# Reading an antibody interface with LasR, edit by edit

The target is the transcriptional activator protein LasR from Pseudomonas.

Target sequence: MNLQRRQTPDVNADQPIHLTPREREVLLWCAYGKTSWEIGQIVGCKESTVNFHVSNILRKFAVNTRVAAVIKAIRYGMLNNQ

Starting antibody Fv, numbered sequentially along each chain: VH: QVQLVQSGAEVKKPGSSVKVSCKASGYNFNFHHISWVRQAPGQGLEYLGYILPIVDSTNYNEKFKGRVTITADKSTSTAYMELSSLRSEDTAVYYCARSSYIDGLYTGLAVWGQGTMVTVSS VL: DVVMTQSPLSLPVTLGQPASISCRSSQSLVYSNGVNNLNWFQQRPGQSPRRLIYRASNRDSGVPDRFSGSGSGTDFTLKISRVEAEDVGVYYCMQHVQMPYTFGQGTKLEIK

Backbone model:
Amino acid sequence: MNLQRRQTPDVNADQPIHLTPREREVLLWCAYGKTSWEIGQIVGCKESTVNFHVSNILRKFAVNTRVAAVIKAIRYGMLNNQ
Amino acid sequence: QVQLVQSGAEVKKPGSSVKVSCKASGYNFNFHHISWVRQAPGQGLEYLGYILPIVDSTNYNEKFKGRVTITADKSTSTAYMELSSLRSEDTAVYYCARSSYIDGLYTGLAVWGQGTMVTVSS
Amino acid sequence: DVVMTQSPLSLPVTLGQPASISCRSSQSLVYSNGVNNLNWFQQRPGQSPRRLIYRASNRDSGVPDRFSGSGSGTDFTLKISRVEAEDVGVYYCMQHVQMPYTFGQGTKLEIK
Repeated sequence: MNLQRRQTPDVNADQPIHLTPREREVLLWCAYGKTSWEIGQIVGCKESTVNFHVSNILRKFAVNTRVAAVIKAIRYGMLNNQ
Repeated sequence: QVQLVQSGAEVKKPGSSVKVSCKASGYNFNFHHISWVRQAPGQGLEYLGYILPIVDSTNYNEKFKGRVTITADKSTSTAYMELSSLRSEDTAVYYCARSSYIDGLYTGLAVWGQGTMVTVSS
Repeated sequence: DVVMTQSPLSLPVTLGQPASISCRSSQSLVYSNGVNNLNWFQQRPGQSPRRLIYRASNRDSGVPDRFSGSGSGTDFTLKISRVEAEDVGVYYCMQHVQMPYTFGQGTKLEIK
């Protein structure tokens, strides 16, 4: 059992993960090691708004950390196909 | 040398659409926001939105959401802005501008294109 | 939206005299790192805007040292120590703390 997934069933991680335009940019900057306040300065929003987007990203990838989301996104070609 | 070169002036009828191009050179196109800003004759500047080409991430001024579409062609280093359902009040010069980063922080609109006049008249 | 208010909107100045343009924002432009997310632009007649100042007080490359920016938080000032003929144009402040980015109304600088 994968405890970081909580109540989400294993939908087989191969389902398409849909990120909003803002979520895609936030995740890119996470991959470059930017903090939430740096990301907010770059995209033009508050740090708390970035944290909200990160929460949504973690939920969509069914992971508990930014690093894990970045790794999944790279495996799915979501950051490399740019 | 960083340069943004825009397409030529356009005359359009109300209800139609316009697509303005912005060809970038002298930097890594994929990693910088390209923003669009307009200026109606004799008026101030109004921000429309941006795109980050590497991930095709857009962010629009809500005033224009639904009518403005910003895209990028990474293979030609060209950004596009399309404005639909044109009205006479959309008559303006449309500028593209590139972001810059200094000390790892965004510093606003550092380099501007020459502008594209779009005239909407019957 | 963050509202940017410039004053004066029209600024006639005698050559060689100083000029001062005020910009006030409806919200603080200081980000969590202490940086003020404010630009100043100059638009000469018939030309595209040109950035003069970034982060409220830093001159862009090639901008004459007679231009200076100051202020923090909600109140910002662009100063020209001695106005020259080529300074004629419209000056805009812009915030980039929050989308949509917004500009002041512009200050038209003219020679008396």

Every structure and outcome here is a prediction, and none comes from measurement.

## 1. VL N37L

VL Asn37, in CDR-L1, hydrogen-bonds to LasR Gln41. Is N37L neutral for binding?

Result: No, it is predicted to be beneficial. Leucine rests against Gln41, and VL Ser32 gains a hydrogen bond to LasR Glu47. Packing along the glutamine side chain may be worth more here than bonding to its tip. This mutant becomes the parent, the best design so far, on which further edits are made.

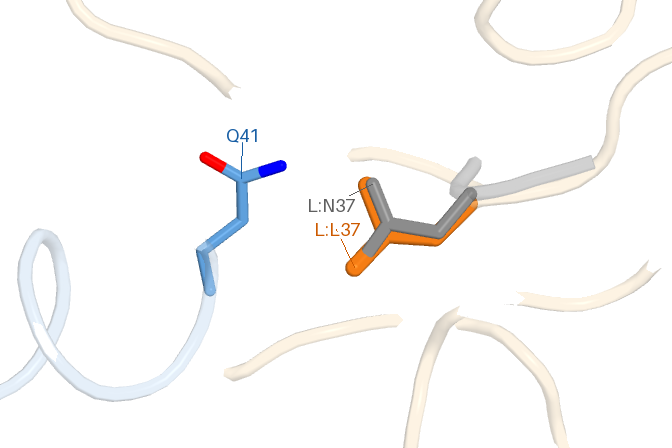
VL N37L beside LasR Gln41, with the old side chain gray, the new one orange and the target blue. In every panel, a dashed line is a polar contact in that particular model; the text goes by what most predictions agree on, which may be fewer bonds.

## 2. VH Y50W

VH Tyr50, in CDR-H2, lies against LasR Glu25 and hydrogen-bonds to it. Should you prioritize Y50W when choosing binders to make?

Result: No, predicted binding falls sharply, and the parent stays. The mutant has no reliable bound pose, so its contacts are unknown. Tryptophan is bulkier and lacks the hydroxyl, which probably spoils the pairing with Glu25.

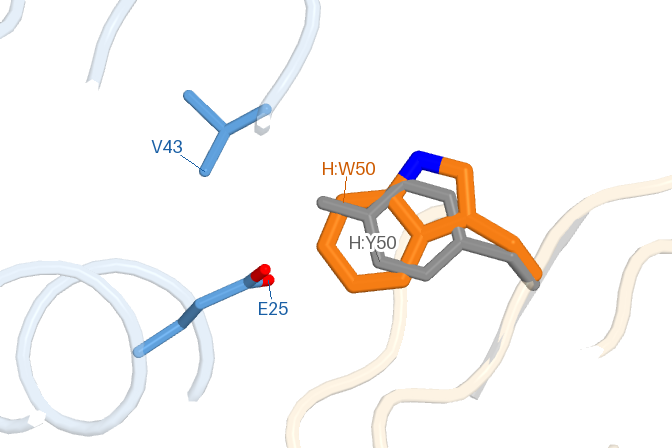
VH Y50W laid onto the parent's pose, with LasR Glu25 and Val43.

## 3. VL S32K

VL Ser32, in CDR-L1, hydrogen-bonds to LasR Glu47. Does S32K make the antibody bind better?

Result: No, it is predicted to bind far worse and is dropped. Lysine forms a salt bridge with Glu47 and touches LasR Trp37, while neighbouring VL Tyr31 loses its bond to the Glu47 backbone. An attractive charge pair may be poor compensation for disturbing that neighbour, though the contacts hardly explain so large a fall.

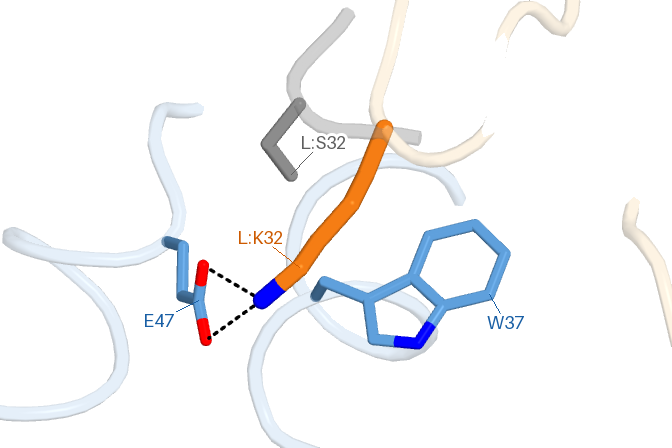
VL S32K with LasR Trp37 and Glu47.

## 4. VH S57Y/VL V97L

VH Ser57, in CDR-H2, hydrogen-bonds to the backbone of LasR Pro21. VL Val97, in CDR-L3, only grazes LasR Gly44 and Cys45. Does S57Y/V97L favour binding or disfavour it?

Result: It strongly disfavours predicted binding, and neither edit is kept. No dependable complex emerges. A tyrosine ring may not fit where serine approaches the target backbone, but the effects of the two edits cannot be separated.

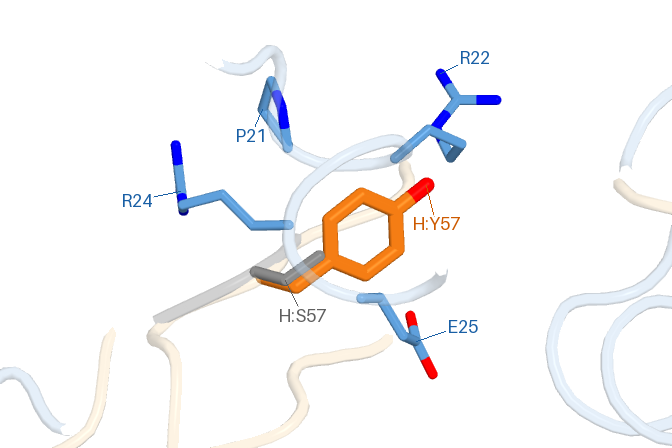
VH S57Y laid onto the parent's pose, with LasR Pro21, Arg22, Arg24 and Glu25.

## 5. VH Y50D/Y106A

VH Tyr50 bonds to LasR Glu25. VH Tyr106, in CDR-H3, leans on LasR Ile42 and bonds through its own backbone to Gln41. Where does Y50D/Y106A belong: stronger binder, weaker binder or no change?

Result: A much weaker binder, by prediction, so the parent stands. VH Ala106 keeps both contacts, but VH Asp50 makes no lasting one, and CDR-H2 loses its packing against LasR Leu28. A short acid near Glu25 is the likelier culprit, although the smaller side chain at VH 106 could contribute.

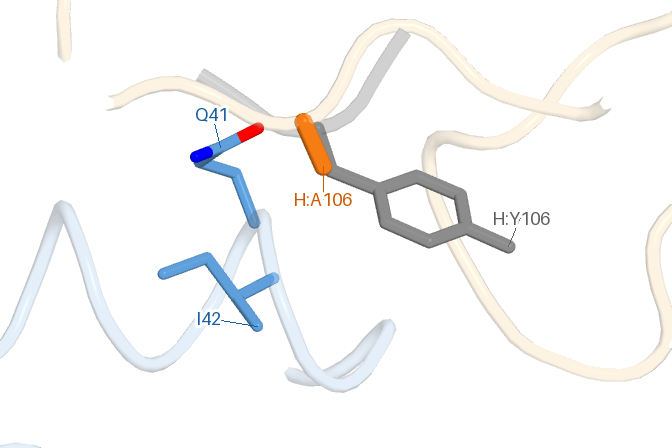
VH Y106A with LasR Gln41 and Ile42.

## 6. VH F31M

VH Phe31, in CDR-H1, sits against LasR Tyr32. Is F31M a neutral change?

Result: No, it improves computed binding, and this mutant becomes the parent. Methionine keeps the Tyr32 contact and also reaches LasR Trp29. Its flexible, nonpolar chain probably fits these aromatic residues better than a rigid ring does.

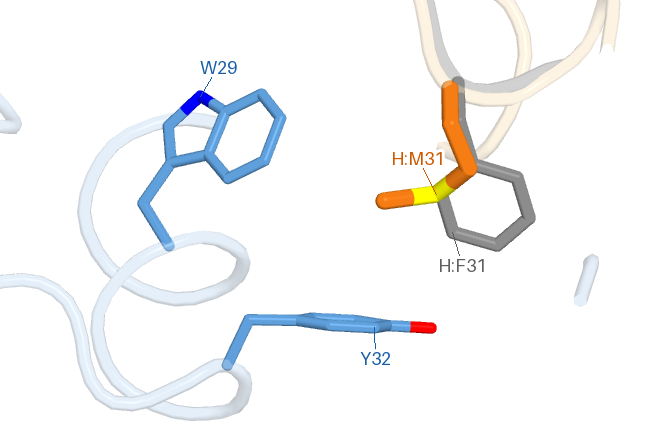
VH F31M with LasR Trp29 and Tyr32.

## 7. VH L52K/Y106M

VH Leu52, in CDR-H2, nestles against LasR Glu25, Leu28 and Trp29, while VH Tyr106 contacts LasR Gln41 and Ile42. Does L52K/Y106M deserve priority?

Result: No, expected binding drops steeply, and both edits are discarded. The mutant cannot be placed on the target with confidence. Burying lysine's charge beside Leu28 and Trp29 is plausibly costly even with Glu25 nearby, but neither edit is tested alone.

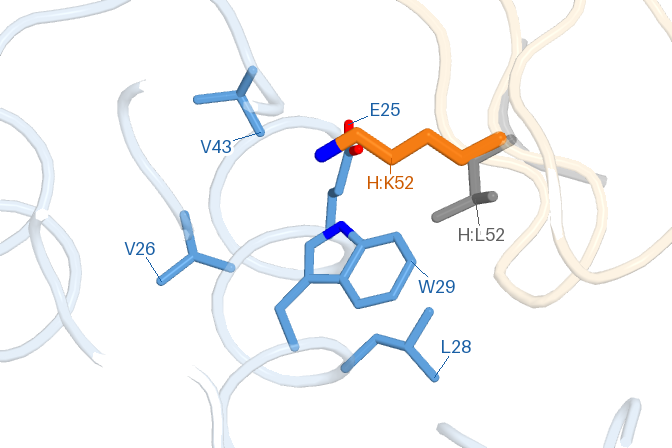
VH L52K laid onto the parent's pose, with LasR Glu25, Val26, Leu28, Trp29 and Val43.

## 8. VH D103N

VH Asp103 lies in CDR-H3 and has no persistent contact with LasR. Does D103N improve binding?

Result: No, predicted binding stays about the same, and the parent keeps aspartate. Asparagine does not engage the target either, which suggests that this charge matters little to the interface.

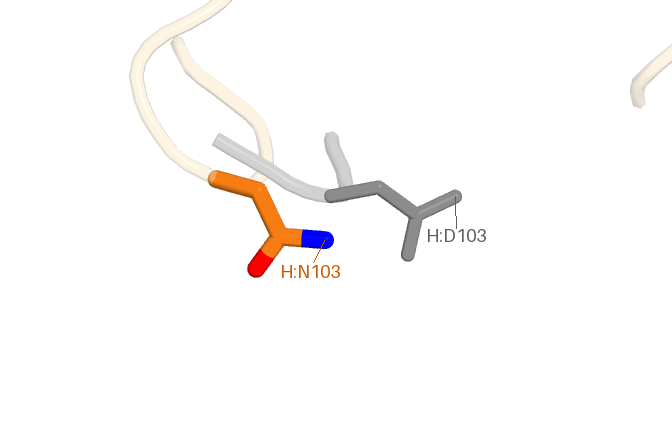
VH D103N, with no LasR residue near enough to be drawn.

## 9. VH I54W/N59L

In CDR-H2, VH Ile54 touches LasR Leu28 and VH Asn59 rests against LasR Arg22. Does I54W/N59L help binding or hinder it?

Result: It hinders modelled binding and is not carried forward. Tryptophan keeps Leu28, reaches LasR Asn80 and Asn81, and bonds to the Leu79 backbone. Leucine only brushes LasR Arg22 and Val43, and backbone bonds from VH Asp56 to LasR Arg24 and from VH Tyr106 to LasR Gln41 disappear. Gains at the edge seem to come at the centre's expense, and either edit could be responsible.

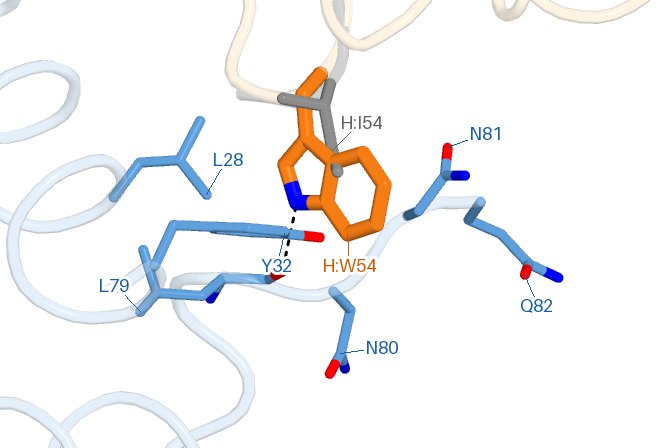
VH I54W with LasR Leu28, Tyr32 and Leu79 through Gln82.

## 10. VH N59E

VH Asn59 lies against the positively charged LasR Arg22. Is the N59E mutant a stronger binder, a weaker one or unchanged?

Result: It is predicted to be far weaker, and the parent stays. Glutamate does form a salt bridge with Arg22, but VH Tyr50 loses its hold on LasR Glu25 and bonds to the Val43 backbone instead. The new charge pair apparently displaces a more valuable interaction.

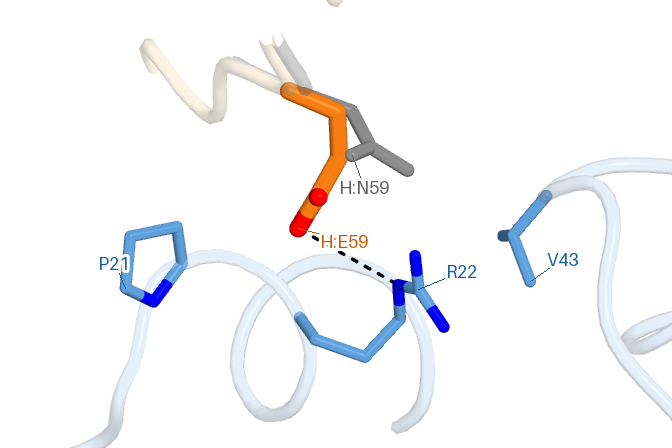
VH N59E with LasR Pro21, Arg22 and Val43.

## 11. VL Y31F

VL Tyr31, in CDR-L1, packs against LasR Trp37, Gly40 and Gln41 and hydrogen-bonds to the target backbone at Gln41, Cys45 and Glu47. Is Y31F neutral for binding?

Result: No, it is predicted to be highly detrimental and is set aside. Phenylalanine retains the packing and adds LasR Cys45 and Lys46, but the hydrogen bonds vanish. Since the edit removes only a hydroxyl, that group very likely anchors the loop to the target backbone.

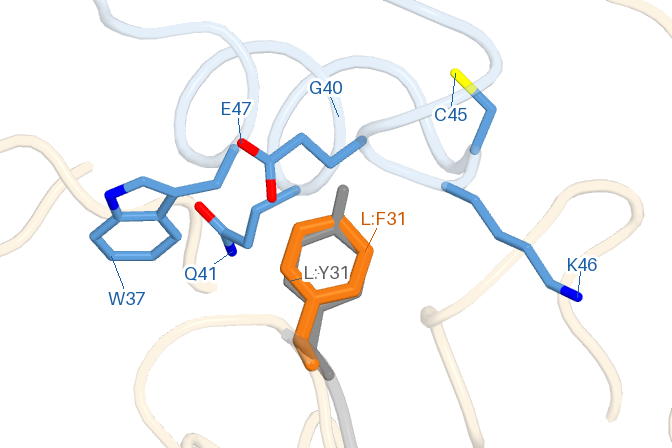
VL Y31F with LasR Trp37, Gly40, Gln41 and Cys45 through Glu47.

## 12. VH S57K

VH Ser57 bonds to the backbone of LasR Pro21, near Arg22, Arg24 and Glu25. Should S57K be high on your list to make?

Result: No, computed binding falls a long way, so serine stays. There is no trustworthy pose to inspect. The arginines may repel lysine, but crowding would also account for the earlier mutant with tyrosine here.

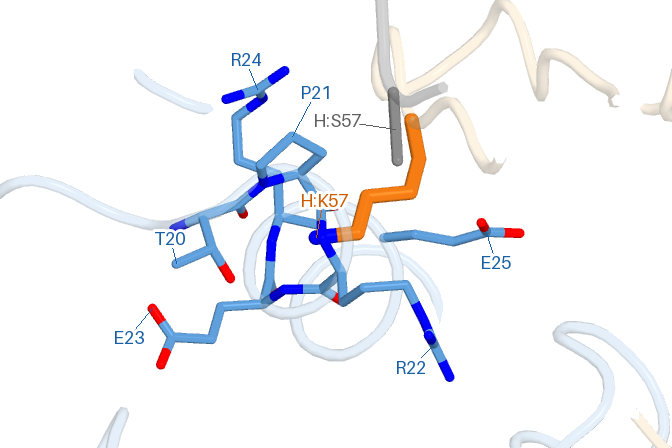
VH S57K laid onto the parent's pose, with LasR Thr20 through Glu25.

## 13. VH Y106L/G108P

In CDR-H3, VH Tyr106 touches LasR Ile42 and makes a backbone bond to Gln41, while VH Gly108 has no stable target contact. Does Y106L/G108P make a better binder?

Result: Yes, predicted binding rises, and this mutant becomes the parent. Leucine gives up the Gln41 bond but spans LasR Trp29 and Ile42, and VH Leu105 shifts from LasR Trp37 to Glu38 and Ile42. Proline does not engage the target. It may stiffen the loop while leucine fits the hydrophobic surface, but the credit belongs to the pair.

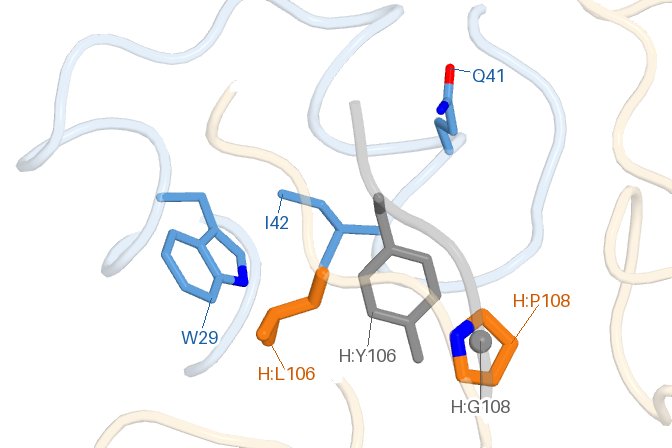
VH Y106L/G108P with LasR Trp29, Gln41 and Ile42.

## 14. VH N59F

In this parent, VH Asn59 hydrogen-bonds to LasR Arg22 and the Val43 backbone. Does N59F favour binding or disfavour it?

Result: It disfavours predicted binding and is dropped. Phenylalanine makes neither bond and only skims Arg22, while VH Leu106 loses LasR Trp29. Together with the leucine and glutamate mutants, this suggests a preference for a compact, uncharged polar side chain.

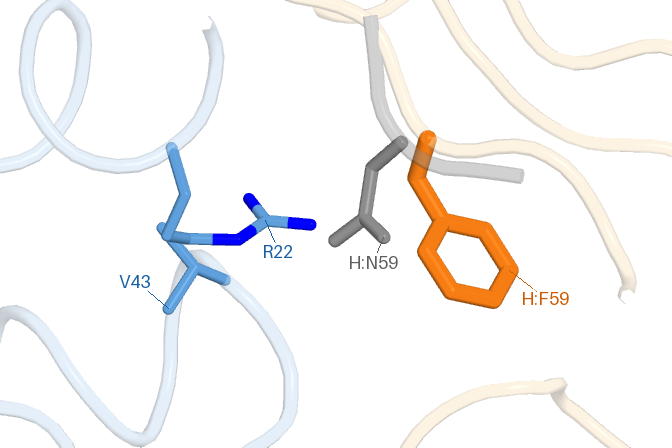
VH N59F with LasR Arg22 and Val43.

## 15. VL Y31H/N33K

VL Tyr31 now bonds to the LasR backbone at Trp37, Gln41, Cys45 and Glu47. Nearby in CDR-L1, VL Asn33 touches Trp37 and bonds to Gln41. Which bin suits Y31H/N33K: stronger, weaker or no change?

Result: Much weaker in the prediction, so the parent stands. Histidine preserves the ring's packing but bonds only to the Trp37 backbone. Lysine still touches Trp37 but loses the Gln41 bond. The missing hydrogen bonds probably matter, though this mutant cannot apportion the blame.

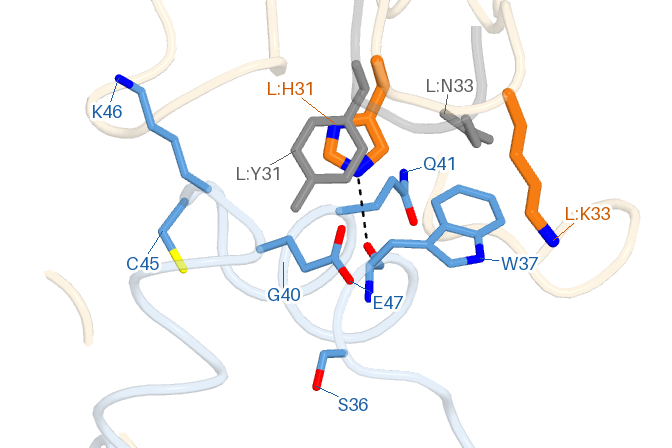
VL Y31H/N33K with LasR residues including Trp37, Gly40, Gln41, Cys45 and Glu47.

## 16. VL Y31H

Here VL Tyr31, with the same backbone bonds to LasR, is edited while VL Asn33 is left in place. Is Y31H neutral on its own?

Result: No, it is expected to harm binding severely, and tyrosine stays. The bound arrangement is too uncertain to read, but the edit evidently does damage without N33K. Histidine is polar yet shorter, and probably cannot reach where the tyrosine hydroxyl does.

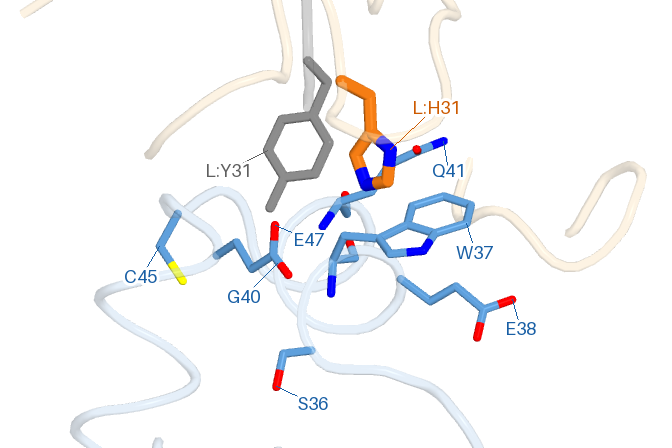
VL Y31H laid onto the parent's pose, with LasR residues including Trp37, Gln41, Cys45 and Glu47.

## 17. VL Q98L

VL Gln98, in CDR-L3, makes only glancing contact with LasR Gly44 and Cys45. Should you prioritize Q98L?

Result: No, modelled binding falls, and the parent is retained. Leucine settles against Cys45, but VH Leu105 trades LasR Glu38 and Ile42 for Trp37, and VH Leu106 trades LasR Trp29 for a backbone bond to Gln41. That rearrangement may outweigh the local gain, although the contacts do not show how the edit would cause it.

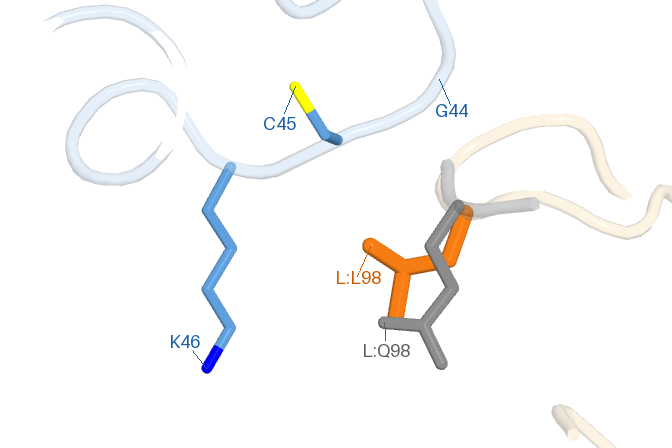
VL Q98L with LasR Gly44, Cys45 and Lys46.

## The overall design and what LasR asks of a binder

The best design carries VL N37L and VH F31M/Y106L/G108P. It is predicted to bind far better than the start, with a confidently modelled interface.

Its sequence: VH: QVQLVQSGAEVKKPGSSVKVSCKASGYNFNMHHISWVRQAPGQGLEYLGYILPIVDSTNYNEKFKGRVTITADKSTSTAYMELSSLRSEDTAVYYCARSSYIDGLLTPLAVWGQGTMVTVSS VL: DVVMTQSPLSLPVTLGQPASISCRSSQSLVYSNGVNLLNWFQQRPGQSPRRLIYRASNRDSGVPDRFSGSGSGTDFTLKISRVEAEDVGVYYCMQHVQMPYTFGQGTKLEIK

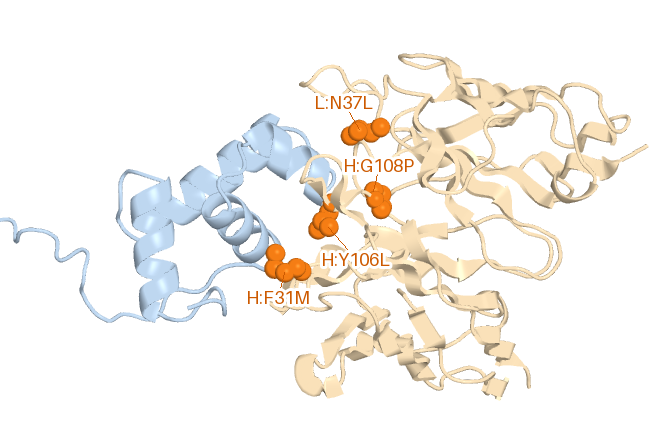
The whole final complex, with LasR pale blue, the antibody pale orange and side chains that differ from the start as orange spheres.

The predictions favour two tyrosine anchors. VL Tyr31 lays its ring against LasR Trp37, Gly40 and Gln41 while bonding to the surrounding backbone, and neither phenylalanine nor histidine replaces it. VH Tyr50 joins VH His33 in bonding to LasR Glu25, and the mutants that replace this tyrosine or draw it away fare badly.

Across the hydrophobic surface formed by LasR Leu28, Trp29, Tyr32 and Ile42, the predictions favour nonpolar side chains without rings: methionine at VH 31, leucine at VH 52, isoleucine at VH 54, and leucine at VH 106 paired with proline at VH 108. Only the methionine is supported by a single edit. Leucine also suits VL 37, against LasR Gln41.

Small, uncharged polar residues are preferred near the target's charges: serine at VH 57 and asparagine at VH 59 around LasR Pro21 and Arg22, and serine at VL 32 beside LasR Glu47. The predictions argue against bulk or charge at these positions, and against any new salt bridge or peripheral packing that costs the anchors their hydrogen bonds.